# Reading an antibody interface with thioredoxin-1

Target, thioredoxin-1 from Inbricusvirus inbricus: MTREEFDNAVAVGPKLMVRFTASWCGPCKVYGPVFDEVLDKHPEVNTLVIDADSNKELCASLGVRGLPTTMRFENGALYSTKVGSLTAGQLETILAG

Starting antibody Fv: VH: EVQLQQSGAELVRPGALVKLSCKASGFTISKYYVHWVKQRPEQGLEWIGWILHGAGAYIYDPRFRGKASITADTSSNTAYLQLSSLTSEDAAVYYCATFDLFDPNSKDYWGQGTTLTVSA VL: DIQMTQSPSSLFASLGGKVTITCKASQDINKYLAWFQHKPGKGPRLLIHYASTLQPGIPSRFSGSGSGRDYSFSISNLEPEDIATYYCLQNMLPLTFGGGTKLEIK

Structure prediction before any mutation:
Amino acid sequence: MTREEFDNAVAVGPKLMVRFTASWCGPCKVYGPVFDEVLDKHPEVNTLVIDADSNKELCASLGVRGLPTTMRFENGALYSTKVGSLTAGQLETILAG
Amino acid sequence: EVQLQQSGAELVRPGALVKLSCKASGFTISKYYVHWVKQRPEQGLEWIGWILHGAGAYIYDPRFRGKASITADTSSNTAYLQLSSLTSEDAAVYYCATFDLFDPNSKDYWGQGTTLTVSA
Amino acid sequence: DIQMTQSPSSLFASLGGKVTITCKASQDINKYLAWFQHKPGKGPRLLIHYASTLQPGIPSRFSGSGSGRDYSFSISNLEPEDIATYYCLQNMLPLTFGGGTKLEIK
């Protein structure tokens, strides 16, 4: 995914949660189901999932240094970035704020 | 010749799982957005999501999260749509397509559609 | 998500004539709108993207316009090959189609 492709997806995502993950990432395997369960309760929020190993240059340009990483965008603007596995409560806080 | 060839019609039981295929010829499927679209006569066209397999990136319409799984296999140059816990609401024609609505020079390609019938 | 109201649901027209189809979005989509043609037994075909930009190889008798929430699609000099169902598709996430317009030509 090029930076332009990423920026296009963000521009058309009025409420967007982005999750950076990798198949070798142990914490990502536990976090993925929690993320999905929470976002299923928020059908107004779109979800973009990106494999970090396939996107090293994109990750570098966005400052993604650890996994999992969760970003919230609203109307093309970055609202927050959180590194690490988040609890359902932490995810709900991001979605509220 | 560039084309998307979809798998044949499916007749399945409620509660089952089905995996529909979409094989690309004349281009490398992992380099393109692959969309899946559901068509029911009274509901029109519904977008399910896209995968950009070479980037490990995907998006689903929230209404299809948990119902649909979009994957691809580079070695067979094939994209897949898996539908789980089938009900009569899932009976439809499903299309795969490649299109990029941000690139004015990108040509769209569509599969012929796969009819899914769900019967008791 | 963004609802697309497409009108009319069907129409009849004469060869050589002109038809206009409209799509109205439930919110501003900033020209992120495409038009597709769908013929029975085939997959759809992209005609227009970004409200007004014709795809390569599409005849200039097809046109699109609009901004904000209100978009129009027209076919002039109607030909028999134009018998199809036409859809708008908005490109904000999640993508949503209009309800379609079935065009019949005498």

The site spans the target's N-terminal region (Met1 to Pro14) and the stretch from Leu39 to Asn55, including a strand around Val49. Each chain is numbered sequentially. All structures and binding changes here are computational predictions, not observations.

## Trial 1

Q: Heavy-chain Leu52 packs against target Met1, and light-chain Tyr32 against Val12. Keep or cut Leu52Thr/Tyr32Thr?

A: Keep; predicted binding improves, making this the best design so far. Both threonines give up packing, but heavy-chain His53 gains contact with Met1 and a hydrogen bond to Glu5, which may compensate.

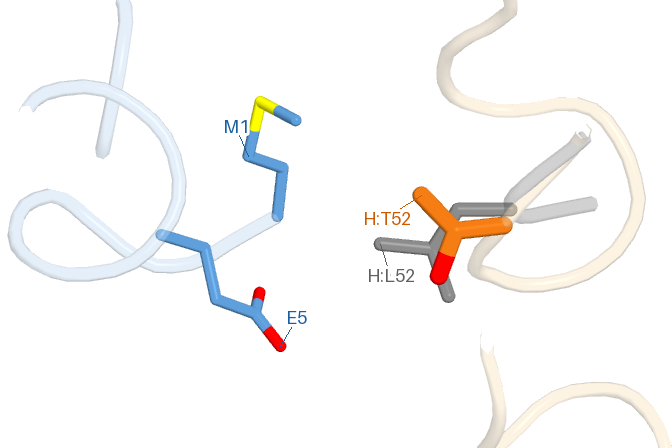
Heavy-chain Leu52Thr near Met1 and Glu5, with the old side chain gray, the new orange and target residues blue. These views use one predicted model apiece and draw its polar contacts as dashes; some don't hold up in repeat predictions, and the text doesn't count them.

## Trial 2

Q: Heavy-chain Tyr58 packs on target Val49 and light-chain Leu93 on Val12, Gly13 and Asn46; both also make backbone hydrogen bonds. Does Tyr58Gln/Leu93Pro strengthen binding?

A: No, predicted binding weakens greatly, and no reliable pose emerges. Proline cannot donate a backbone hydrogen bond, though either mutation could be responsible.

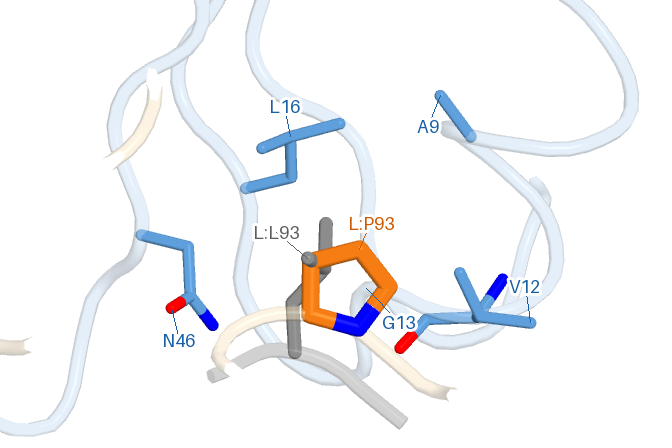
Light-chain Leu93Pro, overlaid on the earlier pose near Val12, Gly13 and Asn46.

## Trial 3

Q: Light-chain Leu93 sits against target Val12, Gly13 and Asn46. Is binding better or worse with Leu93Trp?

A: Much worse, the prediction says, and the pose is uncertain. Tryptophan probably overfills a space that suits leucine.

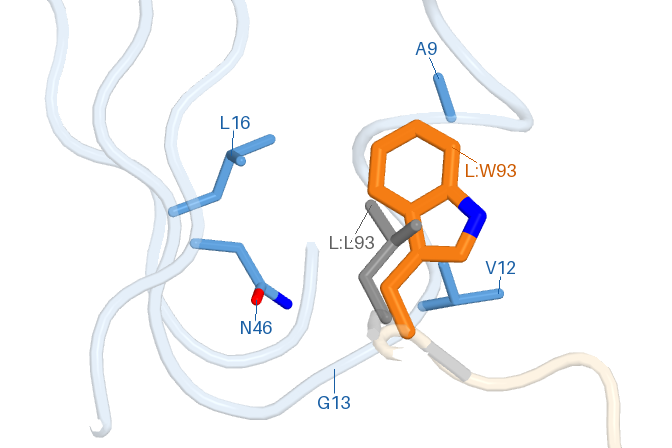
Light-chain Leu93Trp near Val12, Gly13 and Asn46.

## Trial 4

Q: Heavy-chain Tyr33 grazes target Met1 and Glu5, while the Gly56 backbone bonds to Asp51 and Asn55. After Tyr33Glu/Gly56Phe, does binding go down?

A: Yes, sharply in the model, with no dependable pose. Losing the tyrosine ring may matter, glutamate may repel Glu5, or phenylalanine may crowd the backbone pairing.

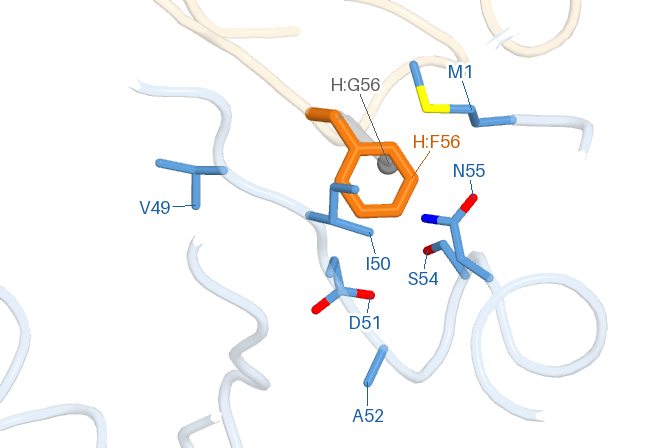
Heavy-chain Gly56Phe, overlaid on the earlier pose near Asp51 and Asn55.

## Trial 5

Q: Heavy-chain Ala57 rests on target Met1. How would Ala57Gly change the interaction?

A: It would weaken it greatly, by prediction, leaving the pose unresolved. Losing the methyl group plausibly removes packing and loosens CDR-H2.

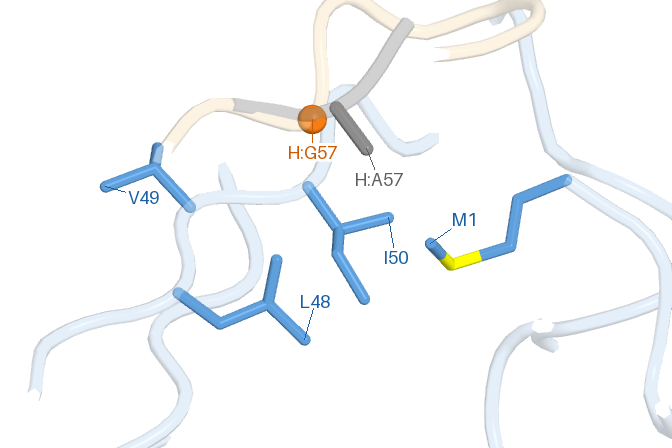
Heavy-chain Ala57Gly, overlaid on the earlier pose near Met1 and Ile50.

## Trial 6

Q: Light-chain Pro94 only brushes target Asn46. What is your call on Pro94Ile?

A: Cut; predicted binding worsens. Isoleucine packs on Asn46, but heavy-chain contacts shift: His53 loses its Glu5 bond while Tyr33 gains one, Phe102 leaves Val12, and Asp100 nears the like-charged Glu5. Proline may hold CDR-L3 in shape.

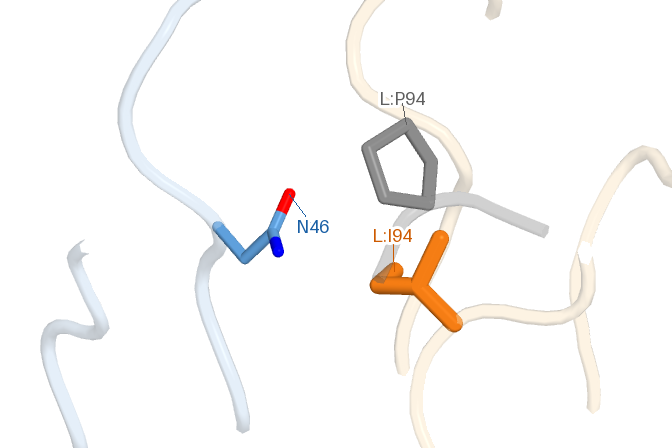
Light-chain Pro94Ile beside Asn46.

## Trial 7

Q: Heavy-chain Tyr33 lightly touches target Met1 and Glu5, and Tyr58 lies on Val49. Does Tyr33His/Tyr58Arg bring stronger binding?

A: No, computed binding falls steeply, without a trustworthy pose. Arginine may suit hydrophobic Val49 and nearby target Arg19 poorly, but its effect is not isolated.

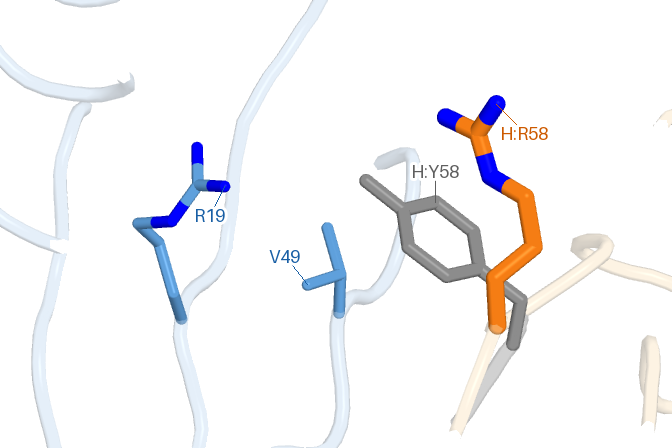
Heavy-chain Tyr58Arg, overlaid on the earlier pose near Arg19 and Val49.

## Trial 8

Q: Heavy-chain Tyr33 still skims target Met1 and Glu5, and Tyr58 rests on Val49. Can you tell me whether binding gets worse or better with the Tyr33Asp/Tyr58Met variant?

A: Most likely far worse; the model cannot place the antibody reliably. Methionine is hydrophobic but lacks the flat ring, and aspartate could repel Glu5.

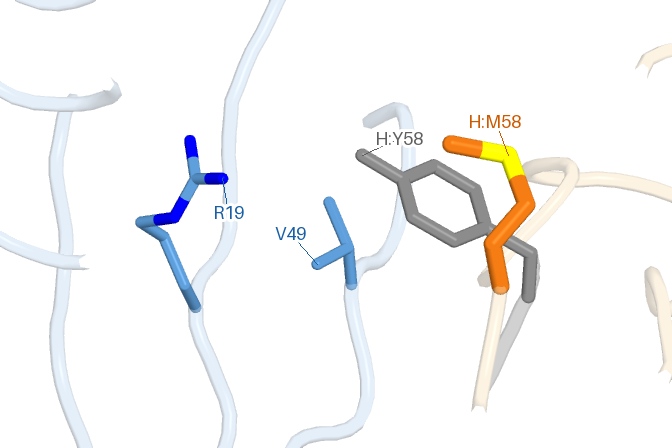
Heavy-chain Tyr58Met, overlaid on the earlier pose near Arg19 and Val49.

## Trial 9

Q: Light-chain Thr32 has no lasting target contact. After Thr32Arg, does binding go down?

A: No, predicted binding rises greatly, and this becomes the best design so far. Arginine packs on target Val12, probably using its long aliphatic stem to reach where threonine cannot. No salt bridge appears.

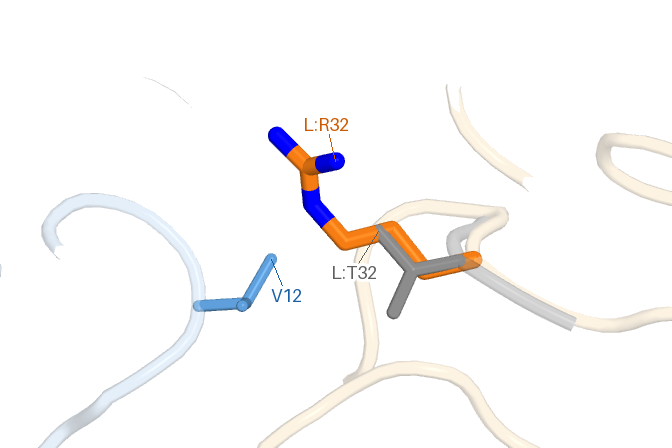
Light-chain Thr32Arg beside Val12.

## Trial 10

Q: Heavy-chain Ala57 packs against target Met1. How would Ala57Ile affect the interaction?

A: It is expected to weaken it severely, and no convincing pose forms. With glycine also losing, this spot seems to need a side chain of alanine's size.

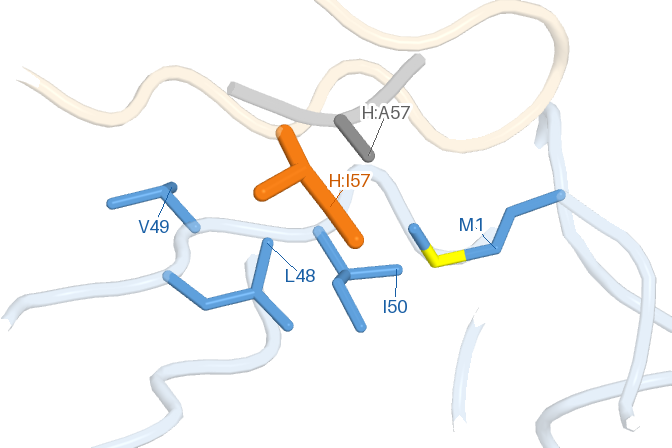
Heavy-chain Ala57Ile, overlaid on the earlier pose near Met1 and Ile50.

## Trial 11

Q: Heavy-chain Tyr33 now just skims target Glu5. Keep or cut Tyr33Arg?

A: Cut; predicted binding worsens greatly. Arginine grazes Met1 and Glu5 without forming a salt bridge. These contacts do not explain the loss; the ring may support neighbouring loops.

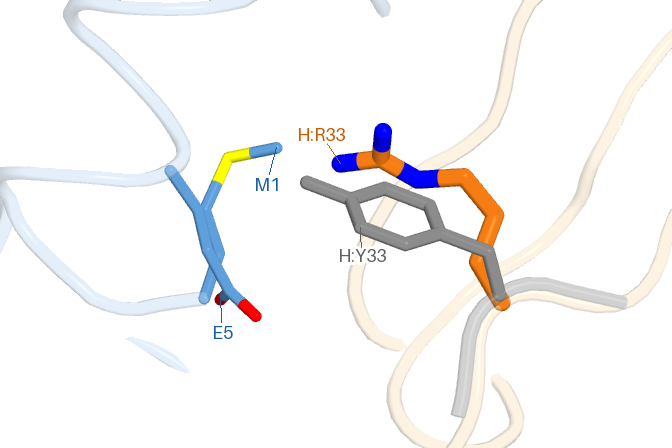
Heavy-chain Tyr33Arg near Met1 and Glu5.

## Trial 12

Q: Light-chain Asn91 makes faint contact with target Val12. Does Asn91Val beat the best design so far?

A: No, modelled binding weakens. Valine touches Val12 just as faintly, while heavy-chain Asp100 approaches Glu5, possibly adding repulsion.

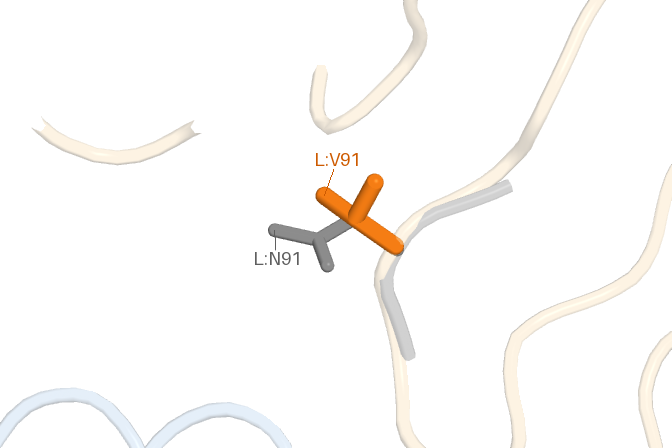
Light-chain Asn91Val, with no target residue close enough to draw.

## Trial 13

Q: Heavy-chain Ile29 makes no steady target contact, and Thr52 brushes Met1. Is binding better or worse with Ile29Phe/Thr52Leu?

A: Much worse, by prediction. Leucine only grazes Met1 and Glu5. Heavy-chain Trp50 and His53 lose Met1, although Ala55 gains it and Arg65 forms a salt bridge with target Asp40. Phenylalanine stays off the target but might distort CDR-H1.

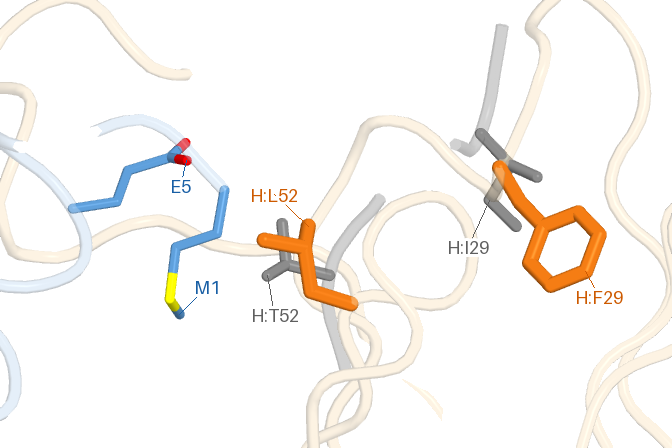
Heavy-chain Ile29Phe/Thr52Leu, with target Met1 and Glu5.

## Trial 14

Q: Heavy-chain Lys31 lacks steady target contact, while light-chain Met92 packs on Val12. After Lys31Arg/Met92Tyr, does binding drop?

A: Yes, the predicted drop is large. Arginine stays off the target. Tyrosine packs on Val12, but light-chain Leu93 and heavy-chain Phe102 lose their hold there, suggesting that the ring displaces its neighbours.

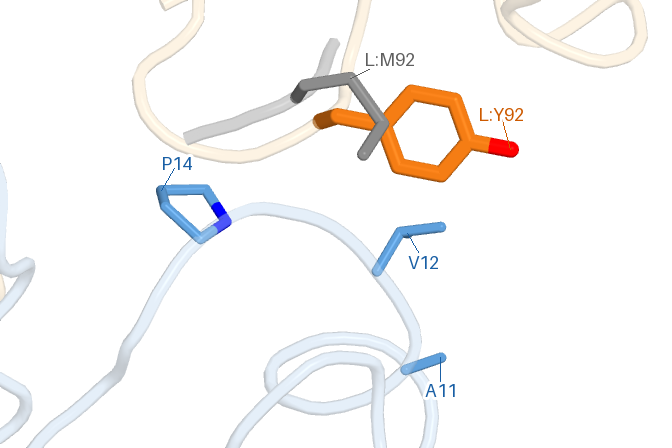
Light-chain Met92Tyr near Ala11, Val12 and Pro14.

## Trial 15

Q: Heavy-chain Thr52 skims target Met1, and Ala55 has no stable contact. How would Thr52Leu/Ala55Gly change the interaction?

A: It would strengthen it, the model predicts, so both mutations join the best design so far. Leucine packs on Glu5, glycine brushes Asp51, and heavy-chain Arg65 packs on Leu39, though some Met1 contacts go. Thr52Leu also appears in trial 13's loss, so context seems to matter; glycine may let the loop accommodate it.

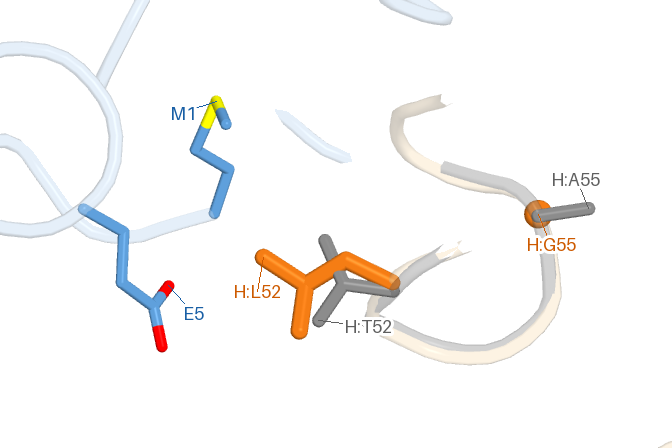
Heavy-chain Thr52Leu/Ala55Gly near Met1 and Glu5.

## Trial 16

Q: Heavy-chain Gly56 bonds through its backbone to target Asp51 and Asn55, and Phe102 packs on Asn8 and Val12. What is your call on Gly56Pro/Phe102Leu?

A: Cut; predicted binding is far worse and the pose unreliable. Proline may disrupt the backbone pairing, and leucine may cover Val12 less well.

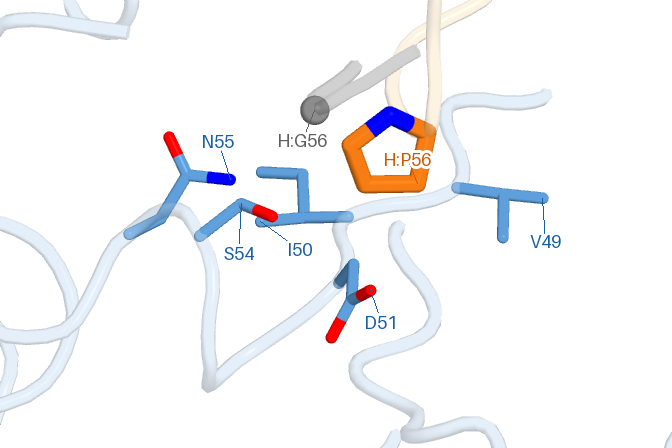
Heavy-chain Gly56Pro, overlaid on the earlier pose near Asp51 and Asn55.

## Trial 17

Q: Light-chain Pro94 lightly touches target Asn46. Does Pro94Leu bring stronger binding?

A: No, computed binding weakens greatly. Residue 94 gains a backbone hydrogen bond to Asn46, but heavy-chain Pro62 leaves Pro43 and Arg65 leaves Leu39. As with isoleucine, losing proline's rigidity may shift the whole fit.

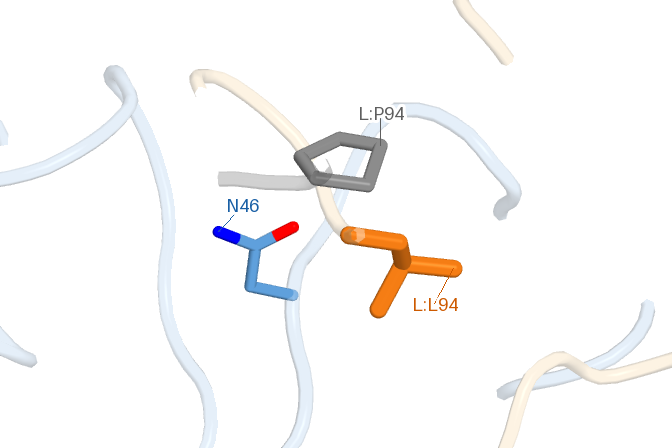
Light-chain Pro94Leu beside Asn46.

## What this target wants

The best design overall, from trial 15: VH: EVQLQQSGAELVRPGALVKLSCKASGFTISKYYVHWVKQRPEQGLEWIGWILHGGGAYIYDPRFRGKASITADTSSNTAYLQLSSLTSEDAAVYYCATFDLFDPNSKDYWGQGTTLTVSA VL: DIQMTQSPSSLFASLGGKVTITCKASQDINKRLAWFQHKPGKGPRLLIHYASTLQPGIPSRFSGSGSGRDYSFSISNLEPEDIATYYCLQNMLPLTFGGGTKLEIK

It differs from the start only by heavy-chain Ala55Gly and light-chain Tyr32Arg. Its predicted binding is far better, and its modelled interface is confident.

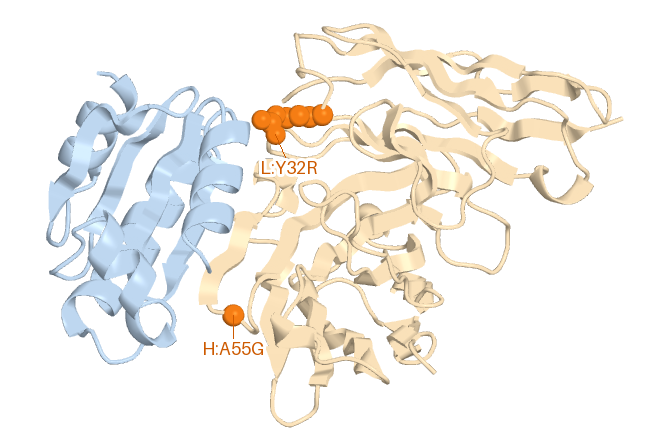
The final complex, with the target pale blue, the binder pale orange and changed side chains as orange spheres.

The predictions favor backbone pairing of heavy-chain Gly56 and Tyr58 with target Asp51 and Val49, with a small alanine between them and Ile59 on Leu48. Heavy-chain Leu52 and His53 meet Glu5, with glycine at 55, while framework Arg65 bonds to Leu39, Asp40, Val45 and Thr47. The case for Gly56 and Tyr58 rests on their contacts and on paired mutations.

Around target Val12, the predictions favor nonpolar packing from heavy-chain Phe102 and light-chain Met92, Leu93 and the long stem of Arg32. Heavy-chain Tyr33 and light-chain Asn91 and Pro94 appear worth keeping despite their faint contacts.

They disfavor resizing heavy-chain 57 and adding bulk at light-chain 93. Less directly, they argue against a ring at light-chain 92, proline where the backbone bonds to the target, and acidic groups near Glu5.